Q: The target is a DUF2442 domain-containing protein from Sulfobacillus: MHPPTRRIQRVFPIYPTYLLLEFDTGEYRIADFSAEVERGGKLFEPLKQWAFFRQVQVDEDQISIVWPNGLDVDPGVLYVESKPITIRQLMES

The starting antibody Fv, numbered sequentially along each chain, is: VH: QVQLVQSGAEVKKPGASVKVSCKASGYTLYFAIMHWVRQAPGQRPEWMGWINVKRGITKYSQKFQDRVNLTRDTSASTVFMELINLRFEDTAIYYCIRSRKNRPWGQGTLVTVSS VL: EIVLTQSPLSLPVTLGQPASISCRSSQDVIDAGGNSYLNWFQQRPGQSPRRLIYKASNRASGVPDRFSGSGSGTDFTLRISRVEAEDIGVYYCMQDVYYPLTFGQGTRLEIK

Structure prediction before any mutation:
Amino acid sequence: MHPPTRRIQRVFPIYPTYLLLEFDTGEYRIADFSAEVERGGKLFEPLKQWAFFRQVQVDEDQISIVWPNGLDVDPGVLYVESKPITIRQLMES
Amino acid sequence: QVQLVQSGAEVKKPGASVKVSCKASGYTLYFAIMHWVRQAPGQRPEWMGWINVKRGITKYSQKFQDRVNLTRDTSASTVFMELINLRFEDTAIYYCIRSRKNRPWGQGTLVTVSS
Amino acid sequence: EIVLTQSPLSLPVTLGQPASISCRSSQDVIDAGGNSYLNWFQQRPGQSPRRLIYKASNRASGVPDRFSGSGSGTDFTLRISRVEAEDIGVYYCMQDVYYPLTFGQGTRLEIK
């Protein structure tokens, strides 16, 4: 069996706590971080500030995302926690 | 810096079980997938499985699925690997590995199965 | 599962000379994005492995430029342009495109 590994190609932060994720398959998905922001704690508290949240980027080895405080997310976790999105949904927002 | 610290070496008899812990410091495991790999003397490293720490969901190598159990304690930033019905062939160093660009490995836990 | 076959399994070299290690996979190790996520690890005596090369040809941070990787699909090569004493150890290729993740047999580099 060949379960695929997954990788993040691009990430686009969407105010206030959403990420649009482009996977290496070309699939787009939306991840909602509002629960993690509400949970708080030392690593998650900076995510409450849009100026910090929007600094997310794909890590240098092109596997997944990271924020400036070193918080990162495994791409398999991102896939499970995100929802697929369609062209119409993108155009209507 | 992410550091993965594993429990100490174990000596077990055939038929016993072992549970190896792997604790993260300096970082959260909440968004991590944690892998377990073993390396027997003179052999290549062998992937045993992974655990999605947030969900508790696991994936096991076919070779080990009847004998390995991966668990976590999110409050303690710790994951565990349990291997049951130990055989002499299970003598190996067992490693936990966090997925990220550098793929940090724990220091390893020697498990010796001896009568 | 994907089998990785390394050659040679034992590699005695003279200090300052080049070394070359081959890794062949039983199937293409190309992900959906067209990248070969073939890694090379170095395991020095008594240490945990460390990554030298990722994505077939990219050096990991802090790895000397005498190490280079090449290849794609099924055939991959690790080269050391001039072997130094600290390069003694075992070298493994590893693919992380498909589960189960698999390693090569290892190549033991020794100074002769």

All structures and binding effects here are computed rather than measured.

What happens with heavy-chain R100N and light-chain A32L?

A: Predicted binding is essentially unchanged, so the parent sequence stays. In CDR-H3, N100 hydrogen-bonds to target D72, which the arginine only grazed. In CDR-L1, L32 keeps alanine's contact with target T25 but loses D24.

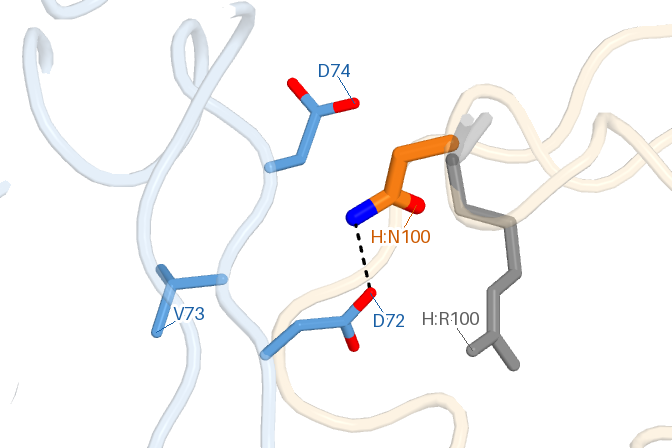
Heavy-chain R100N near target D72, V73 and D74, with the old side chain gray, the new one orange and target residues blue. Dashes in these pictures mark polar contacts in a single prediction; the text counts only contacts that most of the models share.

Q: What about heavy-chain F31Y with light-chain Y54W?

A: The pair is predicted to impair binding. F31, in CDR-H1, nestles among target F33, E36, F44 and L71 to V73. Tyrosine adds a hydrogen bond to E36 but loses L71 and D72, so its hydroxyl may fit this largely hydrophobic site poorly. The framework tryptophan adds contact with target I63, and either swap could be responsible.

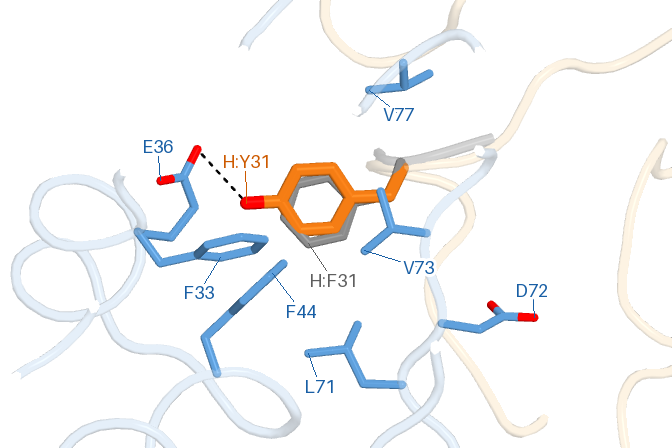
Heavy-chain F31Y among target F33, E36, F44, L71 and V73.

Q: And heavy-chain K101S alone?

A: It is computed to be neutral. This CDR-H3 lysine gives up its salt bridge to target E60, but the antibody shifts and heavy-chain R103 pairs with target D72, perhaps compensating.

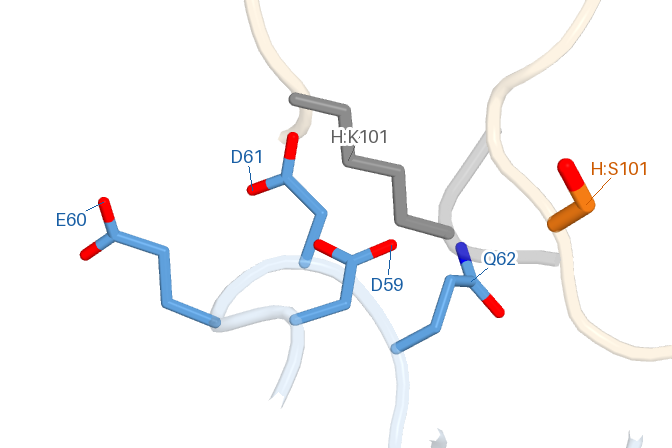
Heavy-chain K101S beside target E60 and D61.

Q: How do heavy-chain K54Y and S99R fare?

A: They are predicted to improve binding, and this design becomes the parent sequence. In CDR-H3, serine only brushed target D74. Arginine forms a salt bridge with it, lies against I63 and hydrogen-bonds to the R6 backbone, despite the positive R7 nearby. In CDR-H2, Y54 trades lysine's salt bridges with target E36 and E81 for a hydrogen bond to E36 and ring contact with V77 and E81. Either swap may contribute.

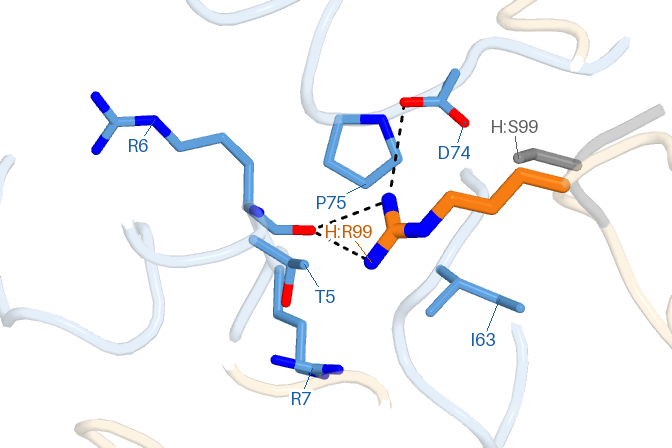
Heavy-chain S99R with target R6, R7, I63 and D74.

Q: What does heavy-chain R100Y do?

A: It brings a predicted loss. In the current parent sequence, R100 forms a salt bridge with D72 on a target strand, whereas tyrosine only rests against it. Since asparagine was tolerated earlier, this site may want a polar interaction more than a bulky ring.

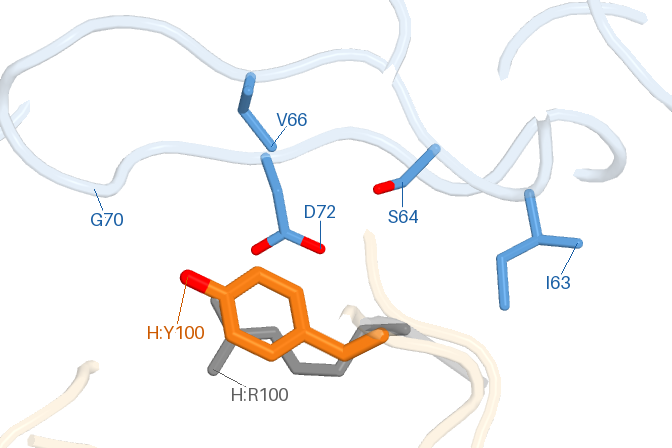
Heavy-chain R100Y near target I63, S64 and D72.

Q: What about heavy-chain Y27F, N52R, R55I and R98P together?

A: This design is predicted to bind far worse. No reliable bound arrangement emerges, so its contacts cannot be read. The swaps remove the arginines that paired with target E81 and D72, and proline may distort the base of CDR-H3, but no single cause can be identified.

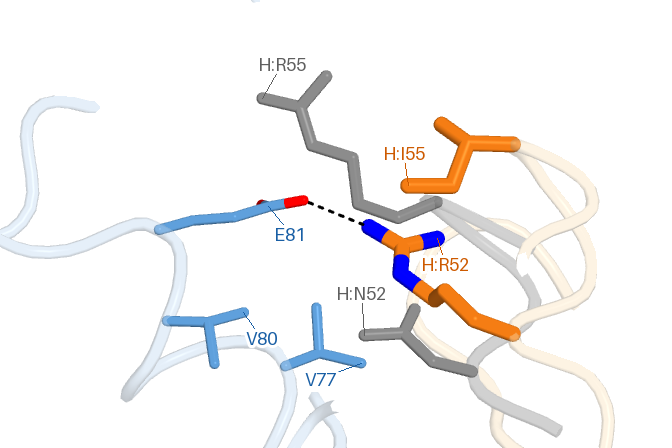
Heavy-chain N52R and R55I with target V77, V80 and E81.

Q: And heavy-chain R99K with light-chain Y54R?

A: The combination is computed to be unfavorable. Lysine keeps the charge but loses arginine's contacts with target R6, I63 and D74, perhaps because it offers fewer hydrogen-bonding directions. Light-chain R54 still touches target D61 and bonds to the E60 backbone, but lacks tyrosine's packing against E60.

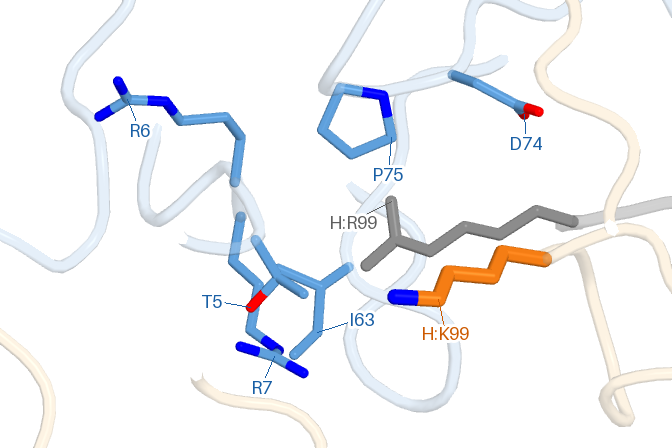
Heavy-chain R99K near target R6, I63 and D74.

Q: How does heavy-chain R99F compare with the parent sequence?

A: It is predicted to bind worse. Phenylalanine can make neither the salt bridge to target D74 nor the bond to the R6 backbone. It only skims I63, and the antibody shifts. As a lone swap, it shows that arginine matters here in the model.

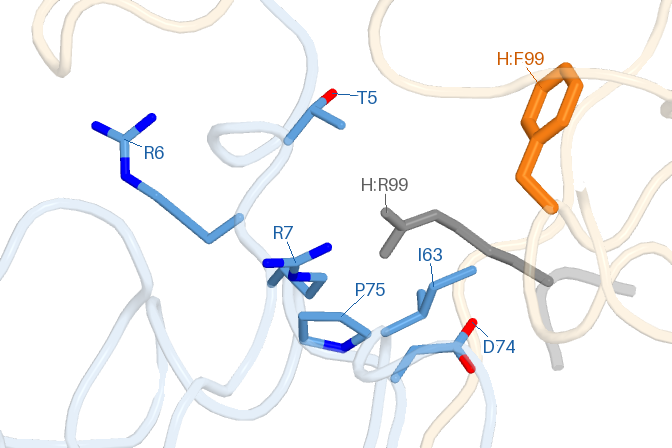
Heavy-chain R99F near target R6, I63 and D74.

Q: What about light-chain D31S?

A: That gives a predicted gain and is carried forward. The CDR-L1 aspartate formed a salt bridge with target R7 but also sat near the negative D24. Small, neutral serine makes only faint contact with D24, suggesting that relief from repulsion outweighs the lost bridge.

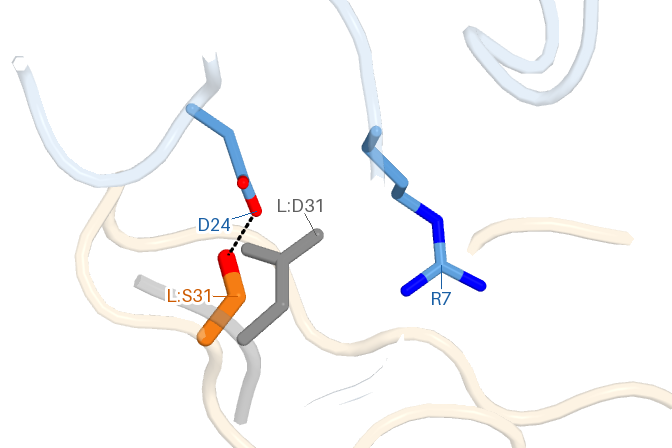
Light-chain D31S with target R7 and D24.

Q: And light-chain Y37R?

A: Predicted binding holds level, and the swap is set aside. This CDR-L1 tyrosine lay against target R7 and hydrogen-bonded to Q62. Arginine gains a salt bridge and a backbone hydrogen bond with target D61, but puts positive charge beside R7, which loses its bridge to light-chain D96. These effects may cancel.

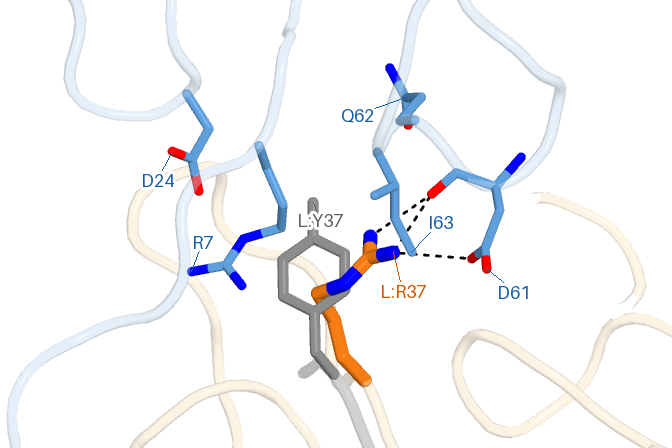
Light-chain Y37R among target R7, D61 and Q62.

Q: What follows from heavy-chain Y27K and F31I?

A: They are predicted to impair binding severely. Position 27 has no lasting target contact either way. Isoleucine at 31 retains target F44 and V73, but loses F33, E36, V77 and the backbone hydrogen bond to D74. The missing ring is the likelier cause, although it is not tested alone.

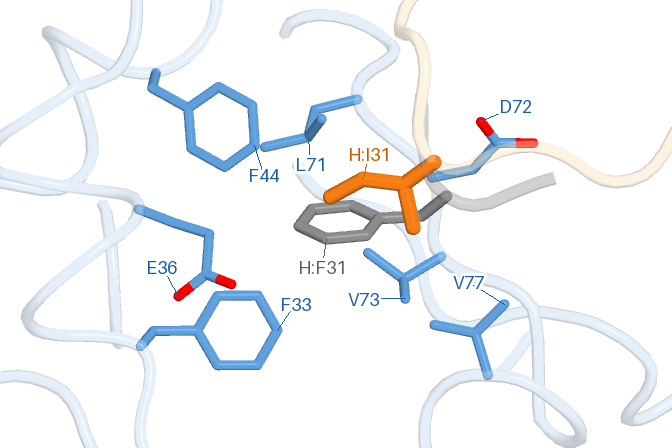
Heavy-chain F31I among target F33, E36, F44, V73 and V77.

Q: What about heavy-chain R98G and R103M with light-chain G33V and Y54T?

A: The set is computed to be unfavorable. Heavy-chain G98 loses the salt bridge to target D72, and M103 lets go of I63. Light-chain T54 abandons target E60 and D61, while V33 keeps its backbone bond to D24 and adds packing there. The lost contacts probably outweigh the added ones.

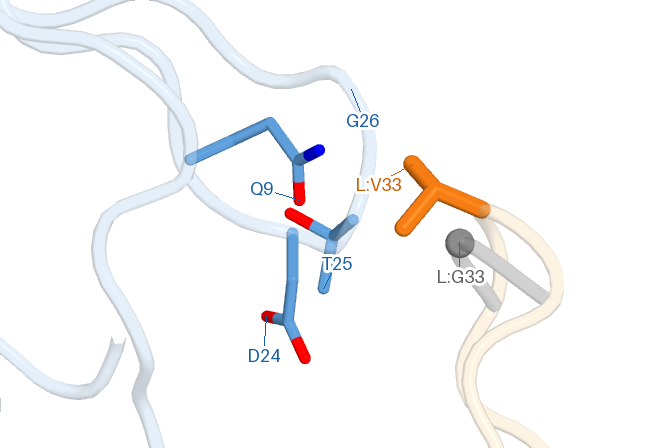
Light-chain G33V beside target D24 and T25.

Q: And light-chain V97A?

A: No appreciable change is predicted, so the parent sequence stands. This CDR-L3 position holds target T5 through its backbone, which alanine does just as valine did.

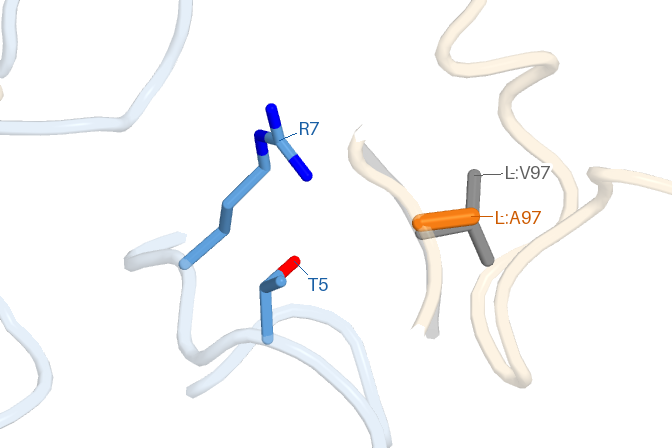
Light-chain V97A with target T5 and R7.

Q: How do heavy-chain I57L and R99K fare?

A: They amount to a predicted loss. In CDR-H2, leucine settles against target V80, which isoleucine hardly reached. K99 keeps contact with target I63 but not the bond to the R6 backbone. Both lysine designs lose that bond, hinting that charge alone is insufficient.

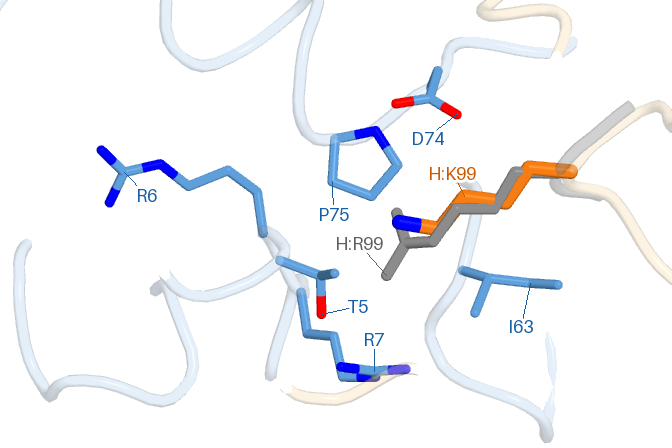
Heavy-chain R99K with target R6, I63 and D74.

Q: What about heavy-chain Y30I and R103M with light-chain Y37R and V97A?

A: This design is predicted to bind better and becomes the parent sequence. Light-chain R37 again pairs with target D61, and A97 keeps its backbone bonds to T5. Heavy-chain I30, in CDR-H1, gives up tyrosine's hydrogen bond to target R39 and most contact with F44, while neighboring heavy-chain T28 meets target L43. Heavy-chain M103 loosens contact with target I63 but removes a positive charge near R7.

Each light-chain swap was neutral alone, so the gain may come from the heavy-chain swaps or the combination. Reduced repulsion around target R7 is plausible but unproven.

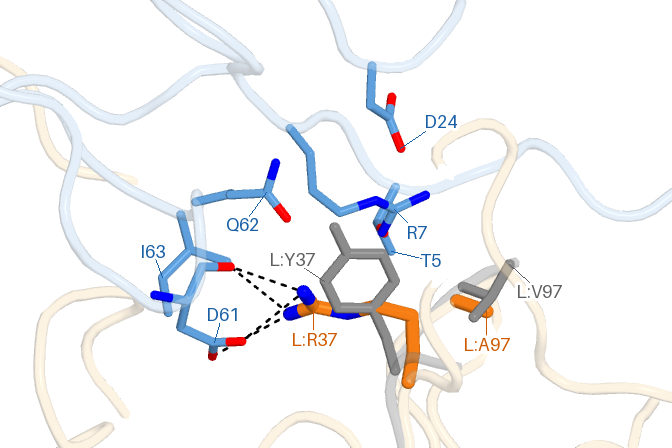
Light-chain Y37R and V97A with target T5, R7, D61 and Q62.

Q: And heavy-chain I57L and R99S with light-chain R37L and A97V?

A: A large loss is predicted. Heavy-chain S99 hydrogen-bonds to target D74 but cannot reach R6 or I63, and light-chain L37 touches target R7 but loses both links to D61. Heavy-chain L57 meets target V80, and light-chain V97 preserves the T5 bonds. Removing the two arginines probably does most of the damage.

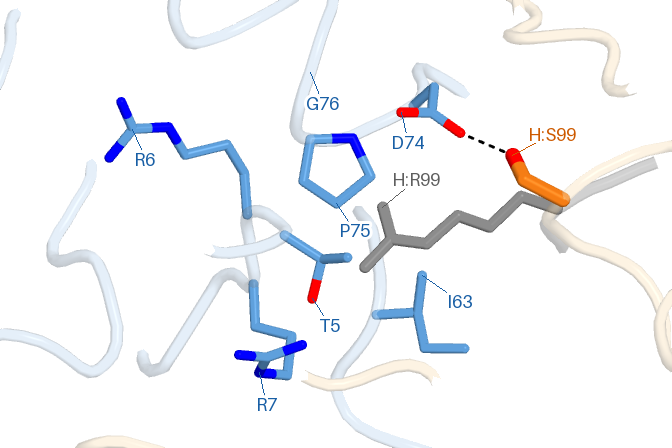
Heavy-chain R99S near target R6, I63 and D74.

Q: Which design is best overall?

A: It is the one with heavy-chain Y30I, K54Y, S99R and R103M and light-chain D31S, Y37R and V97A, predicted to bind far better than the start: VH: QVQLVQSGAEVKKPGASVKVSCKASGYTLIFAIMHWVRQAPGQRPEWMGWINVYRGITKYSQKFQDRVNLTRDTSASTVFMELINLRFEDTAIYYCIRRRKNMPWGQGTLVTVSS VL: EIVLTQSPLSLPVTLGQPASISCRSSQDVISAGGNSRLNWFQQRPGQSPRRLIYKASNRASGVPDRFSGSGSGTDFTLRISRVEAEDIGVYYCMQDAYYPLTFGQGTRLEIK

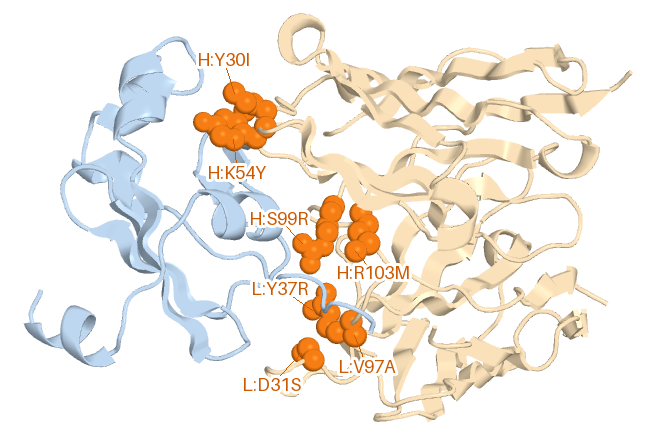
The final complex, with the target pale blue, the antibody pale orange and side chains that differ from the start as orange spheres.

Q: What does this target want from a binder?

A: The predictions favor phenylalanine at heavy-chain 31, against target F33, F44 and V73, and arginine at heavy-chain 99, spanning target R6, I63 and D74. Heavy-chain R98 and R100 meet target D72, while heavy-chain Y54 and R55 cover the helical E36, V77 and E81.

On the light chain, they favor a small neutral residue at 31, tyrosine at 54 against target E60 and D61, and a CDR-L3 backbone that bonds to target T5. Position 37 accepts tyrosine or arginine.

They discourage negative charge near target D24, aromatic rings at heavy-chain 99 or 100, and replacing heavy-chain F31 or R99, even with similar residues, though those conservative swaps appear only alongside others.